# Antibody variants against ribosomal protein bS20

The target is bS20, an RNA-binding protein of the small subunit of the bacterial ribosome. The site is a mostly helical surface where arginines and lysines lie among nonpolar side chains.

Target sequence: MANHKSALKRIRSNETKRLRNRYQHKTTRNAIKKLRDADKKEAEGMLPSVISMVDKLAKKNIIHDNKAANLKSQLTKHVAAL

Starting antibody Fv: VH: QVQLQESGPGLVKPSETLSLTCTVSGFKVVMYELHWVRQAPGKGLEWLGVIDLFDDEDYNTPFTSRLTISVDTSKNQFSLKLSSVTAADTAVYYCARGDEEPLEHWGQGTLVTVSS VL: EIVLTQSPDFQSVTPKEKVTITCRASQSEEIIIHWYQQKPDQSPKLLIKHTSELESGIPSRFSGSGSGTDFTLTINSLEAEDAATYYCQQNFNWSGTFGQGTKLEIK

Structure prediction before any mutation:
Amino acid sequence: MANHKSALKRIRSNETKRLRNRYQHKTTRNAIKKLRDADKKEAEGMLPSVISMVDKLAKKNIIHDNKAANLKSQLTKHVAAL
Amino acid sequence: QVQLQESGPGLVKPSETLSLTCTVSGFKVVMYELHWVRQAPGKGLEWLGVIDLFDDEDYNTPFTSRLTISVDTSKNQFSLKLSSVTAADTAVYYCARGDEEPLEHWGQGTLVTVSS
Amino acid sequence: EIVLTQSPDFQSVTPKEKVTITCRASQSEEIIIHWYQQKPDQSPKLLIKHTSELESGIPSRFSGSGSGTDFTLTINSLEAEDAATYYCQQNFNWSGTFGQGTKLEIK
């Protein structure tokens, strides 16, 4: 019984980790999309929080630091061009 | 109007790499999840993989060692490379745009035949 | 891995009849299903997203429902143009997969 429970726990842990990564991507993804659709005033207000969300993904190793840096640069340039 | 168009060679030799490009209009590739789906003649739809807004890829399990999906933001395109092809890889290949999970817009599809 | 099994594989149907297609998932998690229509020699077209939300431009005779492992696509009054193959797809959280398809033909 202990071996069976341990196997089931490992399976669920791996699935939970995969779902958590998708959830964090999805939440940040939606924030980025909202930022890119917003007008200048609204986008300027959102930018700091969206940058923080991207940084959090990188700190958790959900996305690579290079990908996070590129994305933050793109978002900053996007808002500046509005 | 949102449009997606697949392009690439219609004939690929066994063991070589199948390479396709999806050219899009009416949206920016940075805003959406970008998918590849294929359909062997007379068969059902087979999901191949996706690349998201973070340039993270996820591939259907049988393809993880052979499939690469990538984005070119400057050309507003995304691409598929499938290595070491066999006759089993003969199919119509579709690119599609996802918004989260549903595939809302599809290309017209391009037939790729793997044959000597 | 989640397997989506559709039923029936094939159905010969008469116009104006109500048609129900089922999609069953192999696991009972929080699964969300999308439905696509594919006519011969055409690309698939999204019909229903998020289990029950009708995609813009899709006739109201199409509806989706379900939860858990059992999902349905219903065509309330079939039209001749609805002859096509229908696919369910589960959401991305479980490795995007399609059902095997259900082909509808007109009698």
């Amino acid at each position: 019984m202990a071996n069976h429970k341990s196997a089931l726990k490992r399976i669920r842990s791996n699935e939970t980790k995969r779902l958590r990564n998708r959830y964090q991507h999805k939440t940040t993804r939606n924030a980025i999309k909202k930022l890119r659709d917003a007008d200048k005033k609204e986008a300027e207000g959102m930018l700091p929080s969206v940058i923080s969300m991207v940084d959090k993904l990188a700190k958790k190793n959900i996305i690579h630091d290079n990908k996070a840096a590129n994305l933050k640069s793109q978002l900053t340039k996007h808002v500046a061009a509005l | 109007q949102v449009q997606l168009q697949e392009s690439g060679p219609g004939l690929v030799k066994p063991s070589e790499t199948l390479s396709l490009t999806c050219t899009v209009s009416g949206f920016k590739v940075v805003m959406y999840e970008l998918h590849w789906v294929r359909q062997a003649p007379g068969k059902g739809l087979e999901w191949l993989g996706v690349i998201d807004l973070f340039d993270d890829e996820d591939y259907n399990t049988p393809f993880t060692s052979r499939l690469t999906i990538s984005v070119d933001t400057s050309k507003n395109q995304f691409s598929l490379k499938l290595s070491s092809v066999t006759a089993a890889d003969t199919a119509v290949y579709y690119c599609a745009r996802g918004d989260e999970e549903p595939l809302e817009h599809w290309g017209q599809g391009t037939l790729v035949t793997v044959s000597s | 891995e989640i397997v989506l099994t559709q039923s029936p594989d094939f159905q010969s149907v008469t116009p104006k009849e109500k048609v129900t297609i089922t999609c069953r998932a192999s696991q009972s998690e929080e699964i969300i299903i999308h439905w696509y229509q594919q006519k011969p020699d055409q690309s698939p077209k999204l019909l229903i997203k998020h289990t029950s939300e009708l995609e813009s431009g899709i006739p109201s005779r199409f509806s989706g429902s379900g939860s858990g492992t059992d999902f349905t696509l219903t065509i309330n009054s079939l039209e001749a143009e609805d002859a096509a193959t229908y696919y369910c797809q589960q959401n991305f959280n479980w490795s995007g997969t399609f059902g095997q398809g259900t082909k509808l033909e007109i009698k």

Binder residues are marked heavy or light, and numbering runs sequentially along each chain. None of these antibodies has been made or assayed, so every structure and outcome is a computed prediction. Each variant is built from the running best and compared with it.

## CDR-L3 and CDR-H3

Q: What does light W94→G, which removes a bulky side chain from CDR-L3, do to the starting design?

A: It comes out ahead in the prediction and becomes the running best. Neither tryptophan nor glycine keeps a lasting contact with the target, so contacts do not explain the gain. Glycine may let the loop settle more easily.

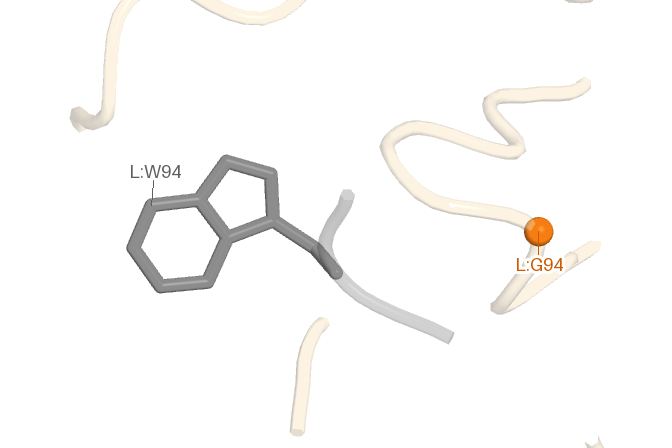
Light W94→G is shown with the old binder laid onto the new pose, the old side chain gray and the new residue orange, while target residues, blue in the close-ups, are too distant to be drawn. The close-ups each come from a single predicted structure, whose polar contacts are dashed; the description keeps to bonds found in a majority of the models.

Q: How does heavy D99→W + heavy E100→Y, trading two CDR-H3 acids for aromatics, fare?

A: The variant ranks lower and is set aside. Heavy D99 forms salt bridges with target R29 and K33, and heavy E100 with target K26 and R29. The tryptophan only rests against target K33, and the tyrosine grazes target R29. The pose also shifts, taking heavy V30 from target R36 to Q74. Lost charge pairing is the likely cost, though it cannot be divided between the changes.

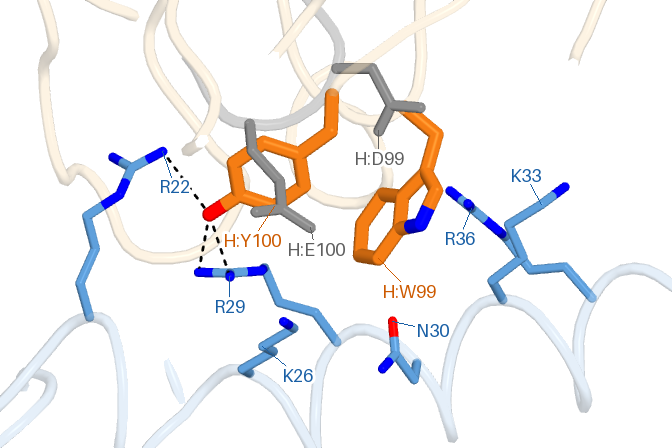
Heavy D99→W + heavy E100→Y is shown with target R22, K26, R29, N30, K33 and R36.

## CDR-H1 and CDR-L3

Q: What follows from heavy Y32→Q + light F92→I, which takes an aromatic ring from each loop?

A: The calculation disfavors the pair, and the running best stands. Heavy Y32 only brushes target K33, whereas glutamine hydrogen-bonds to target R36. Light F92 skims target R18 and R22, and isoleucine keeps just the touch on R22. Nearby, target R36 trades its hydrogen bond with the heavy V30 backbone for one with the heavy M31 backbone. A new hydrogen bond need not mean a net gain, and neither change can be blamed alone.

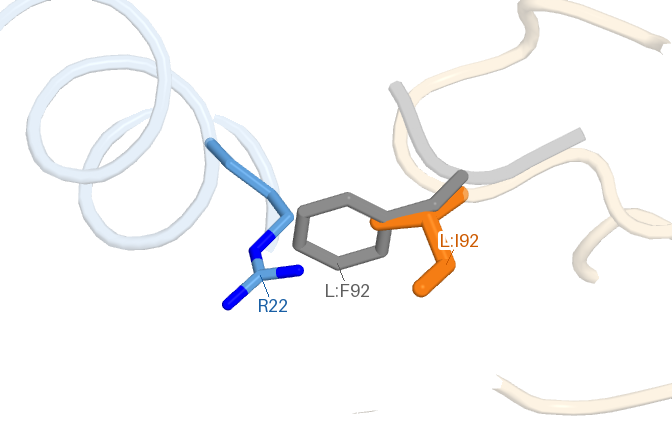
Light F92→I is shown beside target R22, with the old binder laid onto the new pose.

Q: What is the effect of a positive charge in CDR-H1, through heavy M31→R?

A: The variant is predicted to bind far more weakly and is dropped. Methionine lies against target K33, R36 and D37, while the arginine variant has no reliable modelled pose. Plausibly, arginine both spoils nonpolar packing and is repelled by the two basic target residues.

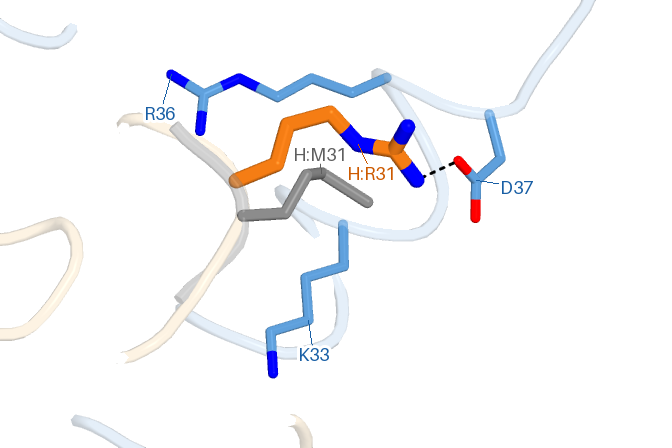
Heavy M31→R is shown with target K33, R36 and D37.

Q: Where does light N93→D, which adds an acid to CDR-L3, rank?

A: It ranks about level with the running best and is not kept. Neither side chain engages the target steadily. Even against a basic surface, a negative charge seems to add little without a partner in reach.

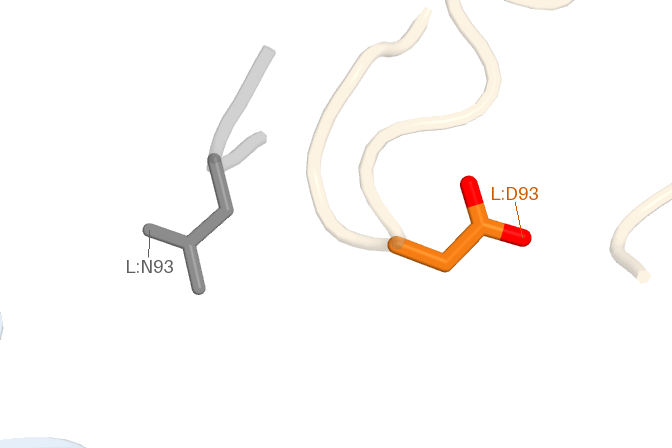
Light N93→D is shown with the old binder laid onto the new pose and no target residue near enough to draw.

Q: How does heavy M31→Q, a neutral, polar change in CDR-H1, compare?

A: It comes out far behind in the prediction and is discarded. No dependable pose emerges to replace methionine's packing against target K33, R36 and D37. Glutamine is uncharged and close to methionine in size, so repulsion cannot be the whole story at this position. A need for a hydrophobic side chain would fit both the arginine and glutamine results.

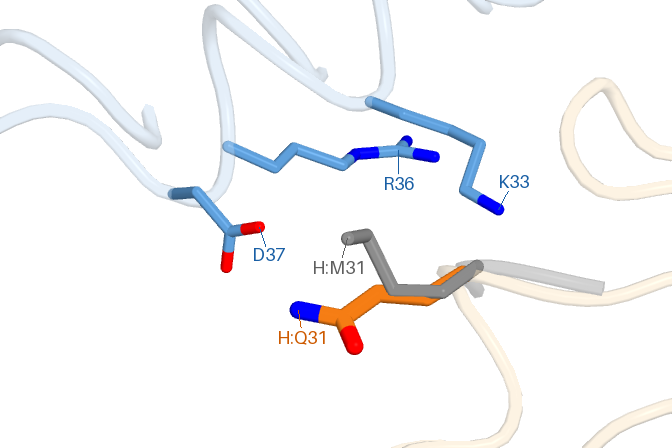
Heavy M31→Q is shown with target K33, R36 and D37, the variant laid onto the earlier design's pose.

Q: What happens with an acid at the next CDR-H1 position, heavy Y32→D?

A: Binding is predicted to be weaker, so tyrosine stays. Aspartate exchanges a faint contact with target K33 for a salt bridge to target R36. The pose moves: heavy V30 leaves target R36 for Q74, and heavy M31 leaves target K33, reaches L75 and hydrogen-bonds to R36 through its backbone. The contacts do not clearly explain the loss, but the ring may help support the loop's shape.

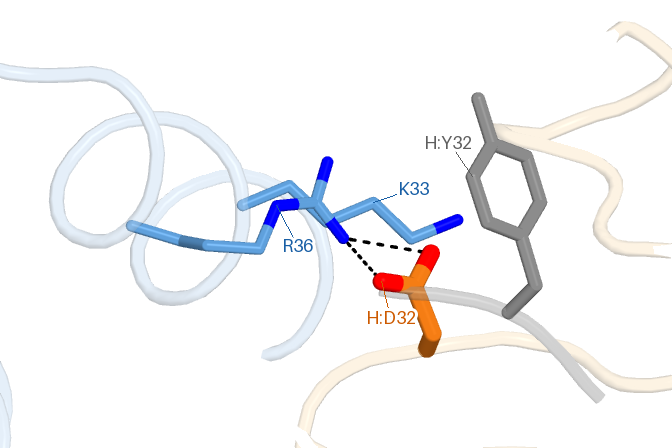
Heavy Y32→D is shown with target K33 and R36.

## CDR-H2 and CDR-H3

Q: What comes of heavy L53→I, which moves a side-chain branch in CDR-H2?

A: The prediction is essentially unchanged, and leucine remains. Both residues sit against target R29, and isoleucine also reaches target I32. These similar hydrophobic side chains appear to serve equally well, despite the added contact.

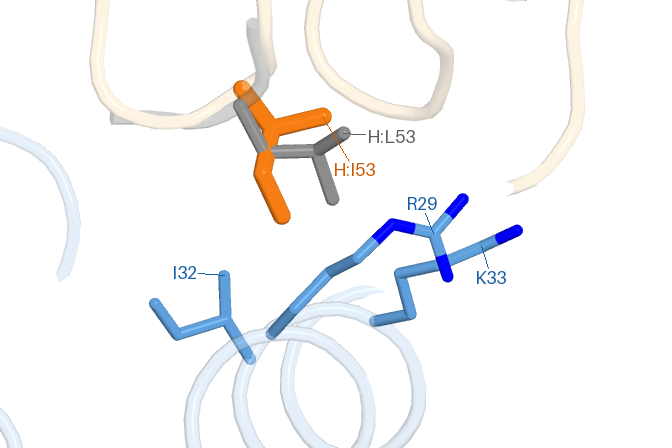
Heavy L53→I is shown with target R29, I32 and K33.

Q: How does the calculation treat heavy D99→Q, an amide for an acid in CDR-H3?

A: It strongly disfavors the variant, which is not carried forward. Aspartate bridges to target R29 and K33, and with glutamine the antibody cannot be placed with confidence. This lone change suggests that the short, charged side chain anchors the loop. The contacts leave unclear why the earlier pair containing heavy D99→W suffers less.

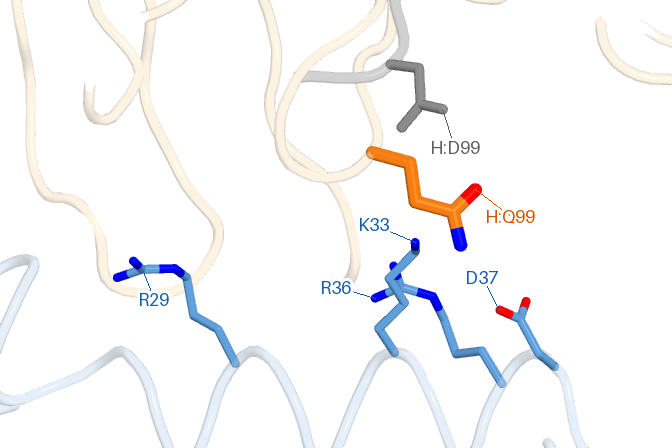
Heavy D99→Q is shown with target R29, K33, R36 and D37.

Q: What results from heavy D55→G + heavy E101→G, placing glycine in both loops?

A: The pair ranks far lower and is rejected. In the running best, heavy D55 makes a backbone hydrogen bond to target K67, and heavy E101 a salt bridge to target R22. The variant yields no trustworthy pose. Lost negative charge and floppier loops could both contribute, and the share of each change is unknown.

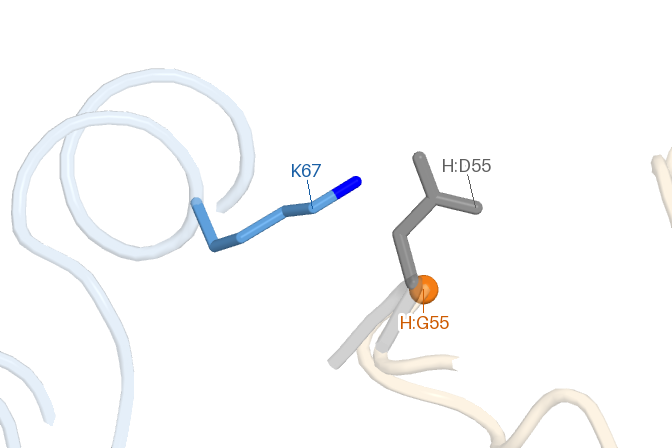
Heavy D55→G is shown beside target K67, with the variant laid onto the earlier design's pose.

Q: How does heavy F54→M + heavy D99→Q, spanning the same loops, perform?

A: Much weaker binding is predicted, and the running best holds. Heavy F54 nestles among target H25, T28, R29, I32, L57, I63 and L71, while heavy D99 supplies its salt bridges. With both replaced, no convincing pose is found. Methionine may fill that pocket less well than a flat ring, but heavy D99→Q causes a large drop alone, so the effect of heavy F54→M cannot be read here.

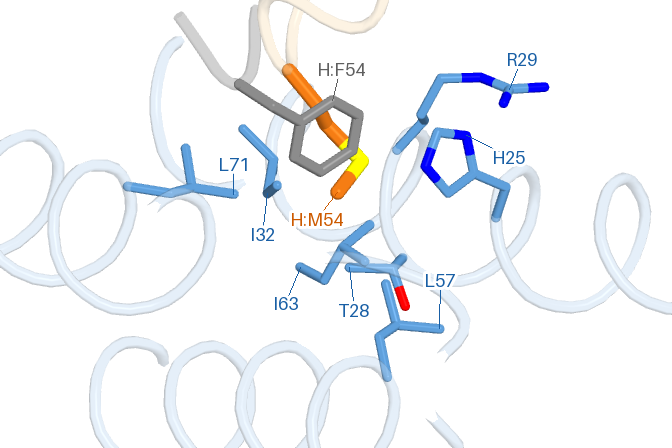
Heavy F54→M is shown with target H25, T28, R29, I32, L57, I63 and L71.

## CDR-H2 and CDR-L3

Q: What does heavy D58→Q + light F92→W do, neutralizing a CDR-H2 acid and enlarging a CDR-L3 ring?

A: It is favored by the calculation, and both changes join the running best. Heavy position 58 has no stable target contact before or after. Light F92 only skims target R18 and R22, whereas tryptophan packs against target L19 and R22. A broader ring suits both leucine and the flat face of arginine, which could explain the gain, although neither change is tried alone.

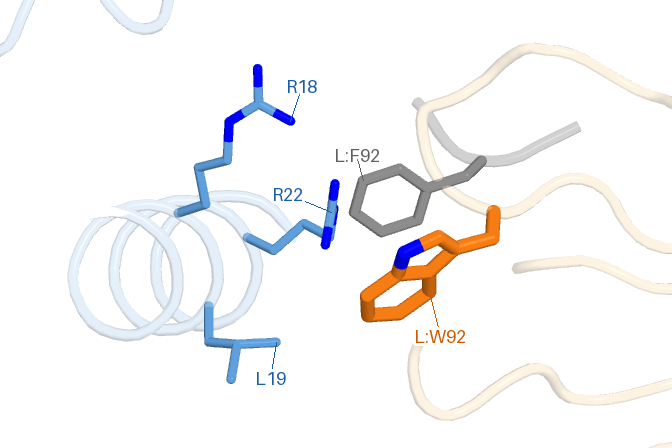
Light F92→W is shown with target R18, L19 and R22.

## CDR-H1 and CDR-L1

Q: What is the outcome of heavy E33→R, a charge reversal in CDR-H1?

A: The variant falls far behind in the prediction, and glutamate is retained. Heavy E33 forms a salt bridge with target R29, and the arginine variant has no well-defined pose. Attraction has probably turned into repulsion.

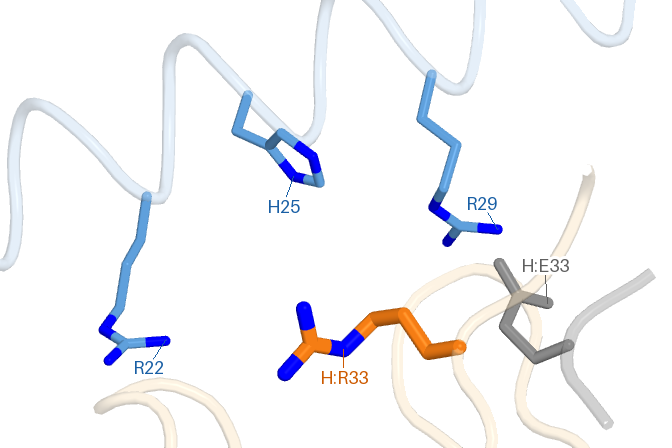
Heavy E33→R is shown with target R22, H25 and R29.

Q: How does heavy M31→F, which puts an aromatic ring in CDR-H1, fare?

A: It is predicted to bind more tightly and becomes the running best. Methionine lies against target K33 and R36, with a backbone hydrogen bond to K33. In a shifted pose, phenylalanine fits among target I32, R36, Q74, L75 and H78, and its backbone bonds to R36. Heavy V30 moves from target R36 to Q74, heavy Y32 moves from target K33 to R36, and heavy L53 gains target I32.

Similar shifts occur in lower-ranked variants, so the gain more likely comes from the ring filling a partly nonpolar patch. That reading also fits the poor showing of arginine and glutamine here.

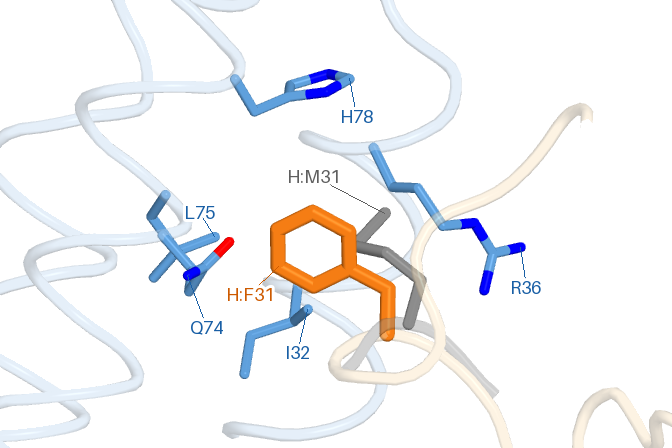
Heavy M31→F is shown with target I32, R36, Q74, L75 and H78, the old binder laid onto the new pose.

Q: What does light E30→G, removing an acid from CDR-L1, bring?

A: It ranks about the same and is not adopted. Neither residue holds a persistent target contact, which probably accounts for the tolerance. A close approach between the like charges of heavy D99 and target D37 disappears, with no evident benefit.

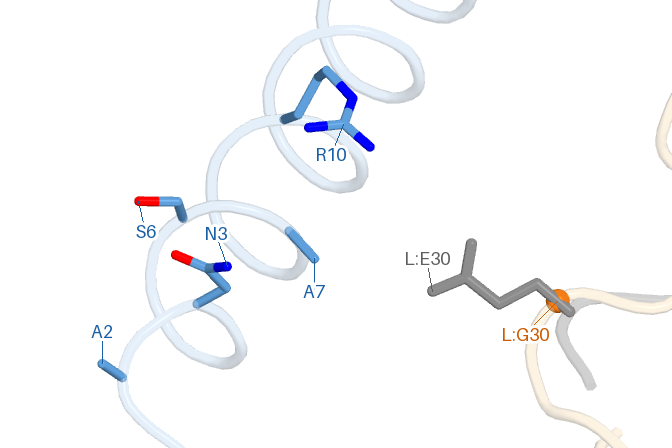
Light E30→G is shown with target A2, N3, S6, A7 and R10.

## The whole interface

The best design overall carries heavy M31→F + heavy D58→Q + light F92→W + light W94→G. It ranks far higher than the start, and its interface is predicted with confidence.

Final sequence: VH: QVQLQESGPGLVKPSETLSLTCTVSGFKVVFYELHWVRQAPGKGLEWLGVIDLFDDEQYNTPFTSRLTISVDTSKNQFSLKLSSVTAADTAVYYCARGDEEPLEHWGQGTLVTVSS VL: EIVLTQSPDFQSVTPKEKVTITCRASQSEEIIIHWYQQKPDQSPKLLIKHTSELESGIPSRFSGSGSGTDFTLTINSLEAEDAATYYCQQNWNGSGTFGQGTKLEIK

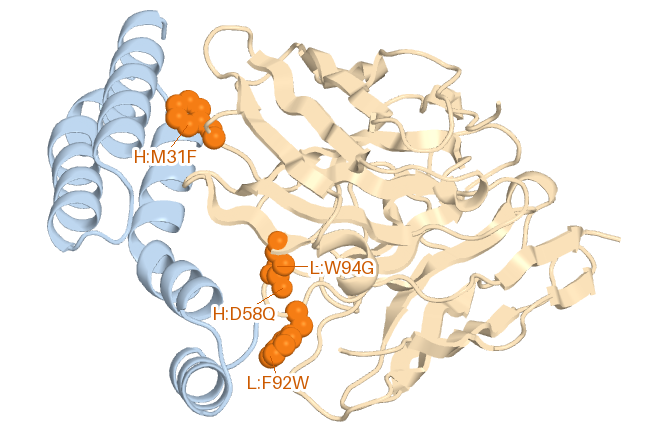
The final complex is shown with the target pale blue, the binder pale orange and the side chains that differ from the start as orange spheres.

The predictions favor a binder whose heavy chain offers acids to the target's basic residues and rings to its nonpolar patches. Heavy E33 pairs with target R29, and heavy D99 with target R29, K33 and R36, and both positions do best as acids. Heavy D55 adds a salt bridge to target K67. Heavy position 31 favors a large hydrophobic residue near target I32 and L75, with phenylalanine the best tried, and tyrosine is preferred at heavy 32. Heavy F54 fills the pocket lined by target L57, I63 and L71, though its contribution is never isolated.

In the light chain, glycine is favored over tryptophan at 94, and tryptophan at 92 is favored together with heavy Q58, although none of these holds a steady contact in the final model.

The calculations argue against polar or positive side chains at heavy 31, neutralizing heavy D99, reversing the charge of heavy E33, and turning heavy D55 and E101 into glycines together. They also disfavor trading the heavy Y32 ring for a salt bridge, and give no reward for an added acid that has no partner on the target.